Engineer: The target is Caenorhabditis elegans diphthamide biosynthesis protein 3: MSVFHDEVEIEDFEFDEEKDVYHYPCPCGDRFEIPREMLEMGEDVAQCPSCSLLIRVIYDPEDFVKLETISTSKPIAEPV

The starting antibody Fv is: VH: QVQLVQSGAEVKKPGASVKVSCKGSGYTFSEGLMHWVRQAPGQRLEWIGEILVVFDITKYNQKFKGRVTLTVDISASTAYMELSSLRSEDTAVYYCARGDPEIEYGGTPGIWGQGTLVTVSS VL: DVVMTQSPLSLPVTPGEPASISCRSSQSVVSWYGDNYLNWYLQKPGQSPQLLIYGASNRFSGVPDRFSGSGSGTDFTLKISRVEAEDVGVYYCMQHFDGSLTFGQGTKVEIK

Here is the predicted structure of the unmutated complex.
């Protein structure tokens, strides 16, 4: 059973657009990382590659729903 | 400048324990990991374990689990490695090592202590 | 456990000639960020190891540019373009992925 070091809101992470990964500083001197794809799958654990500490990622799952699954919204009425 | 200075050489008999100290200077001691690594004569470097200093969280190489204890004294900027139930095959140079503060990511270990020779003989 | 395998284990060289050392890990040592958790060290006779290359290819400060690292994932190489007498010693690759450190067997470089 994993013990979480902290809980961190996704807004406090930095996002690398090229690598498509969120990261947050680790006390060990490295960084916690979680790919955007994992958030889209509902995962909420970021992991440090150097020391294996874990943090819980706090986010609104609706902010990360894949676009192809959101197509059910009704269109806005067009003006005349 | 970052430095790690270790305690002096030790001669021990089988069954005894040894405690090696590693004093850090030139950086915030509570930040980061301290690694311990040993090298027996003519052998490769072998990782013993690590301690995340600020939280006193340890991880050990399974080979040494049960015989090794890593600790820190933050107020003295000193890390310790204690190895118990010594055997002749524990004769080695023991190193402490940590990341280099000039390197943002991936430079660990980058700074090494001078090494402490521990000799275990009957 | 990640196993690190170096070749060759012994490398006699003539000064001024190139040298190449191979390192292979049993598992990928690449983070999701794309960083290779692979370092190269030189241990000169009677000394502590010294960092040469970090992140597979980044030369540490003060390391001469005749040293270069390459590779990714599981397959890595250290090259010395022109070996000098001060380069003798044992070279180790080391992985530091997932909080454990694993060193290769070492490659002893010596002047022939």
């Amino acid at each position: 059973m994993s013990v979480f070091h902290d809980e961190v809101e996704i807004e406090d992470f930095e996002f690398d657009e090229e690598k498509d990964v969120y990261h947050y500083p680790c006390p060990c001197g490295d960084r916690f990382e979680i790919p955007r794809e994992m958030l889209e799958m509902g995962e909420d654990v970021a992991q440090c590659p150097s020391c294996s500490l874990l943090i819980r990622v706090i986010y609104d799952p609706e902010d990360f729903v894949k676009l192809e699954t959101i197509s059910t919204s009704k269109p806005i009425a067009e003006p005349v | 400048q970052v430095q790690l200075v270790q305690s002096g050489a030790e001669v021990k008999k089988p069954g005894a324990s040894v405690k090696v100290s590693c004093k850090g200077s030139g950086y915030t001691f509570s930040e980061g990991l301290m690694h311990w690594v040993r090298q027996a004569p003519g052998q490769r470097l072998e990782w013993i374990g690590e301690i995340l200093v600020v939280f006193d969280i340890t991880k050990y190489n399974q080979k040494f689990k049960g015989r090794v204890t890593l600790t820190v004294d933050i107020s003295a900027s000193t890390a310790y490695m204690e190895l118990s139930s010594l055997r002749s095959e524990d004769t080695a140079v023991y190193y402490c090592a940590r990341g280099d503060p000039e390197i943002e990511y991936g430079g660990t270990p980058g700074i090494w202590g001078q090494g402490t020779l521990v000799t275990v003989s009957s | 456990d990640v196993v690190m395998t170096q070749s060759p284990l012994s490398l006699p060289v003539t000064p001024g000639e190139p040298a190449s050392i191979s390192c292979r890990s049993s598992q990928s040592v690449v983070s999701w960020y794309g960083d290779n958790y692979l370092n190269w060290y030189l241990q000169k006779p009677g000394q502590s190891p010294q960092l040469l290359i970090y992140g597979a290819s980044n030369r540490f400060s003060g390391v001469p540019d005749r040293f270069s690292g390459s590779g990714s994932g599981t397959d890595f190489t250290l090259k010395i373009s022109r070996v000098e007498a001060e380069d003798v010693g044992v070279y180790y690759c080391m992985q530091h992925f997932d909080g454990s450190l694993t060193f290769g067997q070492g490659t002893k470089v010596e002047i022939k």

Where do they meet?

Analyst: The site covers target loops P27–C28 and P49–C51, plus strand residues including D30, R31 and E33. Target residues have no prefix, H: and L: mark the binder's heavy and light chains, and each chain is numbered sequentially. All structures and binding effects here are predictions, so experiments might disagree.

Engineer: Call the best design so far the reference. What does L:Y33W/L:D35E do in CDR-L1?

Analyst: L:Y33 contacts K19, H23, R31 and E33, while L:D35 forms a salt bridge with R31. The variant is predicted to impair binding. Tryptophan lies against K19, V21, E33 and P35 without tyrosine's hydrogen bonds, and glutamate pairs with K19 but sits near acidic E33. Lost bonds or repulsion could be responsible.

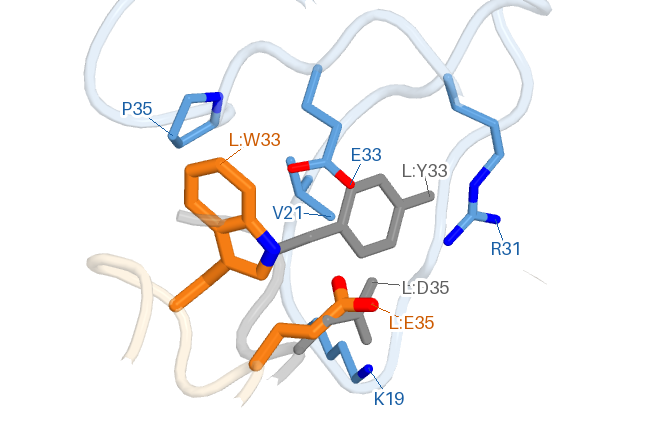
L:Y33W/L:D35E near K19, R31 and E33, with old side chains gray, new ones orange and target residues blue. Here and below, any dashes link polar atoms that lie close in one sampled model; the discussion ignores those that don't recur across predictions.

Engineer: And H:F55Y/L:D98L?

Analyst: H:F55 in CDR-H2 rests on H5 and P27. L:D98 in CDR-L3 hydrogen-bonds to S52 and, backbone to backbone, to P49. The modelled interface improves, making this the reference. Tyrosine keeps the same partners, while leucine retains the backbone bond and covers Q47 and P49. Trading a charge for nonpolar contact may help, though the pair leaves credit unassigned.

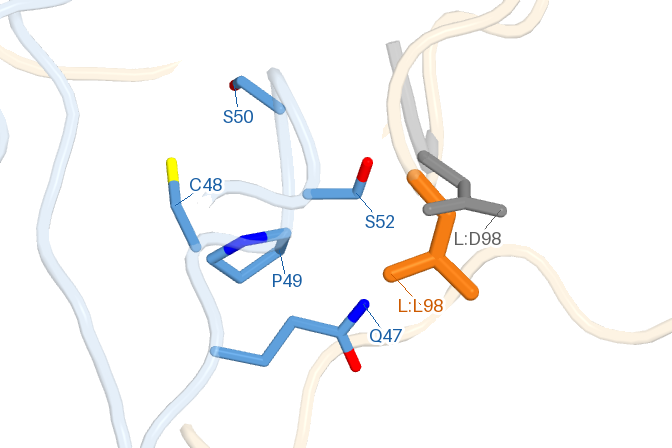
L:D98L beside Q47, P49 and S52.

Engineer: What about H:Y105Q in CDR-H3?

Analyst: The tyrosine lies against D30 and R31. Predicted binding is about the same, so the reference stays. Glutamine only grazes D30 and S50, and new hydrogen bonds elsewhere may offset the lost packing.

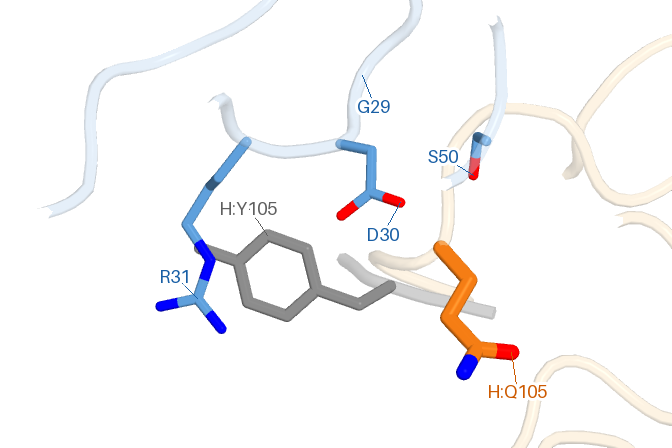
H:Y105Q near D30, R31 and S50.

Engineer: How does L:W32H/L:Y33R fare?

Analyst: L:W32 touches E33, P35 and M38, and the L:Y33 ring now meets D16, K19, H23 and R31. The pair is predicted to improve binding slightly and is carried forward. Histidine keeps E33 and P35. Arginine forms salt bridges with D30 and E33, a possible gain tempered by the positive R31 nearby.

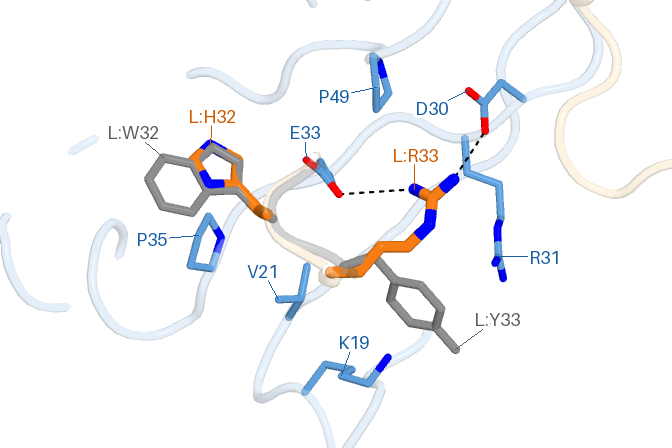
L:W32H/L:Y33R among D30, R31, E33 and P35.

Engineer: And H:E104R/H:G106A?

Analyst: Both original CDR-H3 residues skim the surface around G29 and D30. The modelled interface holds level, and neither change is kept. Alanine settles against G29 while arginine approaches R31, so packing and repulsion may cancel.

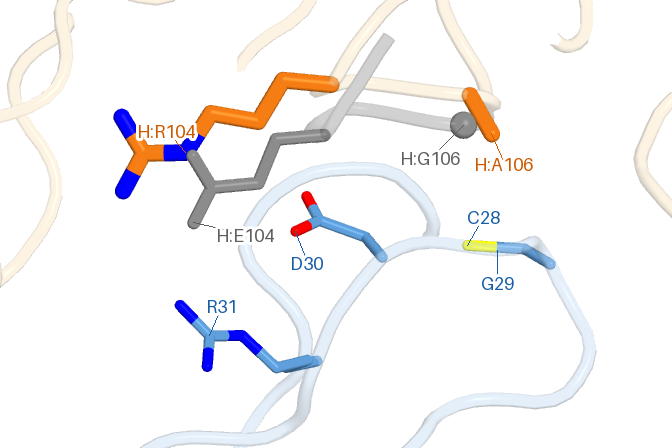
H:E104R/H:G106A near G29, D30 and R31.

Engineer: What happens with H:E31W/L:H96F?

Analyst: H:E31 in CDR-H1 brushes P27, and L:H96 in CDR-L3 brushes P49 and S50. Predicted binding hardly moves, and the reference stands. Tryptophan reaches G29 and phenylalanine remains marginal, suggesting that bulk adds little here.

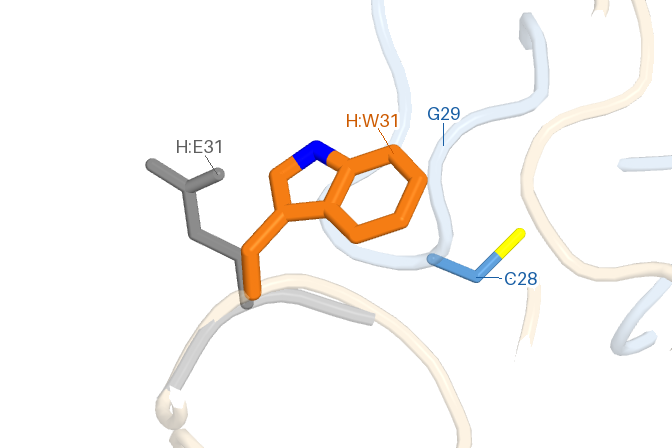
H:E31W beside C28 and G29.

Engineer: What about L:R33S?

Analyst: Besides its salt bridges, the arginine has backbone hydrogen bonds to K19 and E33. This change is predicted to improve binding and joins the reference. Serine preserves the backbone bonds and adds side-chain bonds to H23 and E33. Elsewhere, H:K59 gains bonds to S52 and the C51 backbone. A small hydroxyl probably suits this polar patch because it bonds without putting positive charge beside R31.

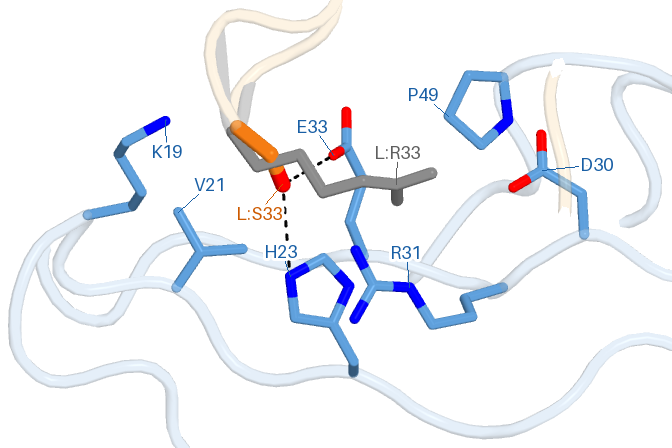
L:R33S among K19, H23, R31 and E33.

Engineer: And L:H96T/L:G99H?

Analyst: L:H96 makes only glancing contact, while L:G99 bonds backbone to backbone with S50. The modelled interface deteriorates. The new histidine keeps that bond and meets C51, S52 and V80, but H:K59 loses both its bonds and H:G32 loses its backbone bond to P27. A side chain at L:99 may crowd the loop, though threonine could also contribute.

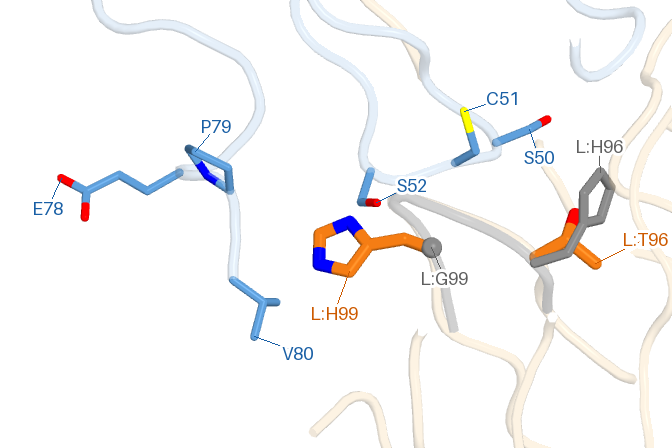
L:H96T/L:G99H near S50, C51, S52 and V80.

Engineer: How about H:Y105D/L:L98Y?

Analyst: H:Y105 rests on D30 and R31, now hydrogen-bonding to the latter, and L:L98 covers Q47 and P49. Together the changes are predicted to impair binding. Aspartate gives up the ring's contacts and brings negative charge next to D30, a plausible penalty. The new tyrosine adds contact with C48, but its bulk may also carry a cost.

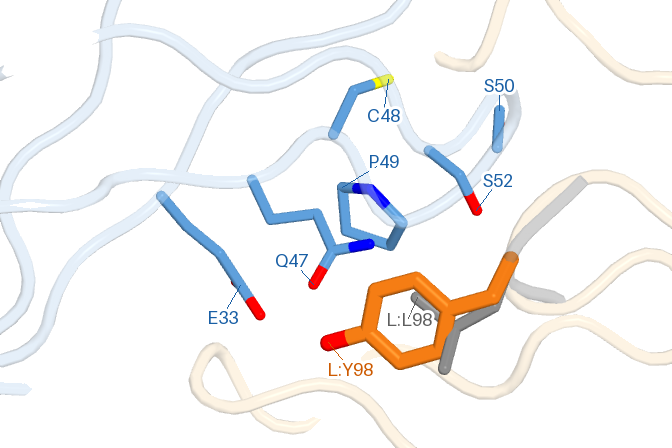
L:L98Y beside Q47, C48 and P49.

Engineer: What does H:K59S/L:Y37F do?

Analyst: H:K59 in CDR-H2 bonds to C51 and S52. L:Y37 in CDR-L1 bonds to D30 and leans on P49 and S50. The modelled interface deteriorates slightly. Serine scarcely reaches S52, and phenylalanine keeps P49 and S50 but loses D30. Either loss of hydrogen bonding could account for it.

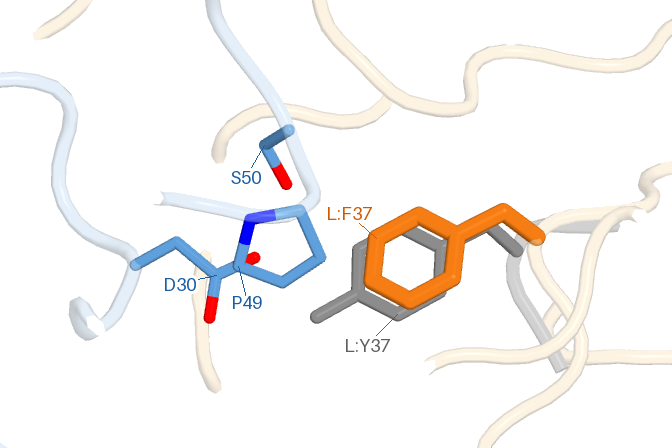
L:Y37F near D30, P49 and S50.

Engineer: And H:V53P/H:Y105L?

Analyst: H:V53 in CDR-H2 has no lasting target contact, whereas H:Y105 engages D30 and R31. This variant is predicted to impair binding slightly. Proline also stays clear of the target, leucine only skims D30 and S50, and the H:G32 bond disappears. The cause might be the missing ring or proline's constraint on its loop.

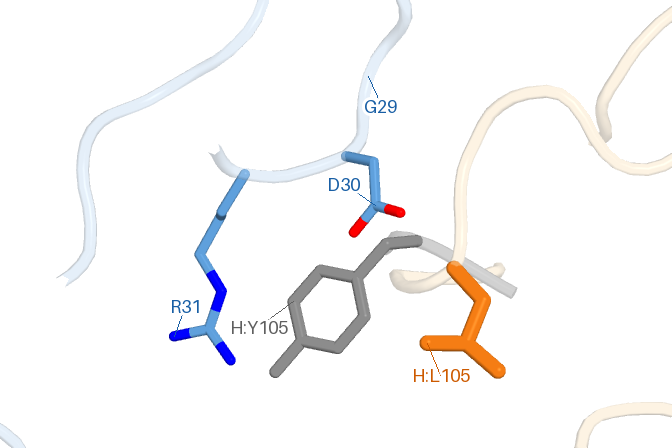
H:Y105L beside G29, D30 and R31.

Engineer: What about L:L98G alone?

Analyst: Leucine lies over Q47 and P49. Without it, predicted binding is essentially unchanged, and the reference stays. Glycine loses the packing but keeps the P49 backbone bond and adds one to S52, suggesting that the backbone does much of the work.

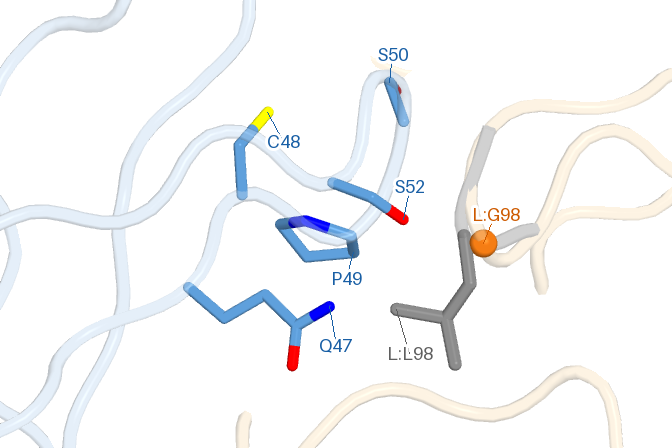
L:L98G near Q47, P49 and S52.

Engineer: And L:L98W?

Analyst: It replaces the same leucine on Q47 and P49, and the modelled interface deteriorates. Tryptophan keeps those partners and adds C48, while H:K59 loses its bonds and H:Y105 loses its bond to R31. A large ring may unsettle the wider fit despite touching more locally.

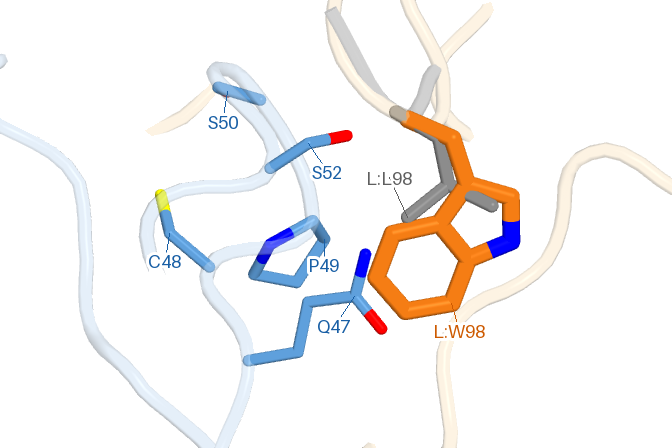
L:L98W beside Q47, C48 and P49.

Engineer: How does H:Y55F/L:L98Q compare?

Analyst: H:Y55 sits on H5 and P27, and L:L98 on Q47 and P49. Predicted binding is comparable, so neither change is adopted. Phenylalanine keeps the ring contacts, and glutamine bonds through its backbone to P49 and S52. Neither the hydroxyl nor leucine seems essential. H:K59 loses its bonds here too, so that loss alone cannot explain the poorer variants.

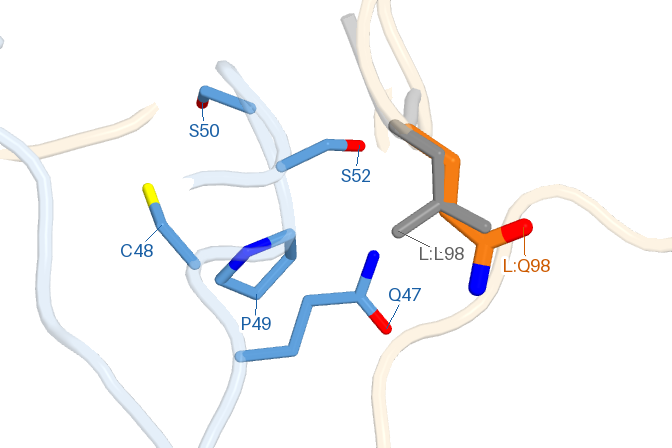
L:L98Q near Q47, P49 and S52.

Engineer: What about H:Y55N/L:F97I?

Analyst: The H:Y55 ring covers H5 and P27, and L:F97 in CDR-L3 presses on P49. Replacing both is predicted to impair binding. Asparagine hardly reaches H5, and isoleucine only brushes P49. Aromatic faces pack well against proline, so losing either contact could matter.

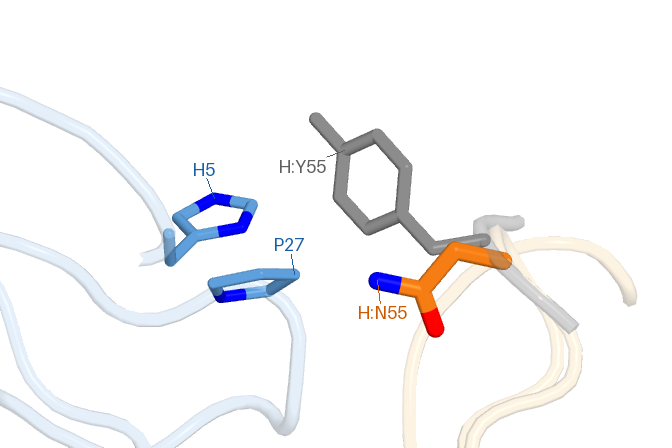
H:Y55N beside H5 and P27.

Engineer: And L:H96N?

Analyst: The histidine lightly touches P49 and S50. The modelled interface is neither better nor worse, and the reference stays. Asparagine is equally peripheral, suggesting that this side chain contributes little directly.

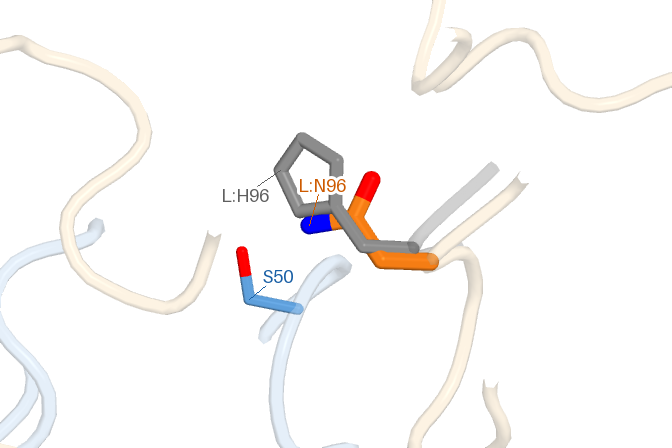
L:H96N near S50.

Engineer: Which design ranks best overall?

Analyst: The one carrying H:F55Y/L:W32H/L:Y33S/L:D98L. It is predicted to bind far better than the start, with a confidently modelled interface.

Its sequence is: VH: QVQLVQSGAEVKKPGASVKVSCKGSGYTFSEGLMHWVRQAPGQRLEWIGEILVVYDITKYNQKFKGRVTLTVDISASTAYMELSSLRSEDTAVYYCARGDPEIEYGGTPGIWGQGTLVTVSS VL: DVVMTQSPLSLPVTPGEPASISCRSSQSVVSHSGDNYLNWYLQKPGQSPQLLIYGASNRFSGVPDRFSGSGSGTDFTLKISRVEAEDVGVYYCMQHFLGSLTFGQGTKVEIK

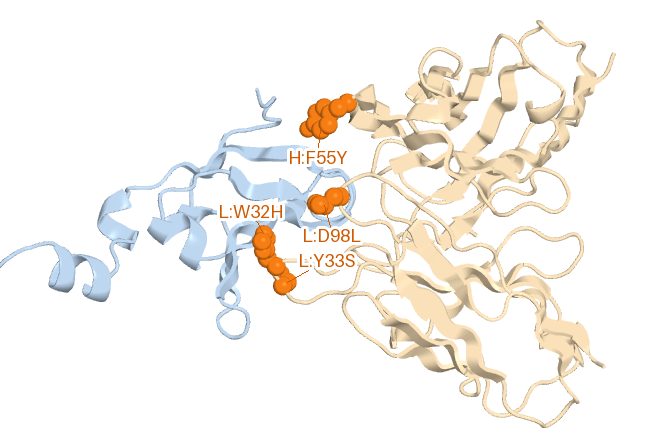
The final complex, with the target pale blue, the binder pale orange and side chains that differ from the start as orange spheres.

Engineer: What does this target want from a binder?

Analyst: The predictions favor backbone hydrogen bonds to both target loops, from H:G32 to P27 and from L:L98 and L:G99 to P49 and S50. Around these, H:L33 and H:L52 cover C28, and aromatic rings at H:55 and L:97 meet the prolines, though those rings are only removed together.

The clearest single preference is small, polar serine over arginine at L:33, facing H23 and E33. Paired changes more tentatively support histidine at L:32, glycine at L:99, and hydrogen-bonding side chains at L:Y37 and H:K59. Tyrosine fits at H:105, although glutamine does about as well in an earlier reference.

At L:98, leucine, glycine and glutamine all appear acceptable, while tryptophan is disfavored, and possibly tyrosine and aspartate too. Since D30, R31 and E33 crowd opposite charges together, the predictions also favor neutral hydrogen-bonding groups there over added charges, which can gain a salt bridge and a repelling neighbor at once.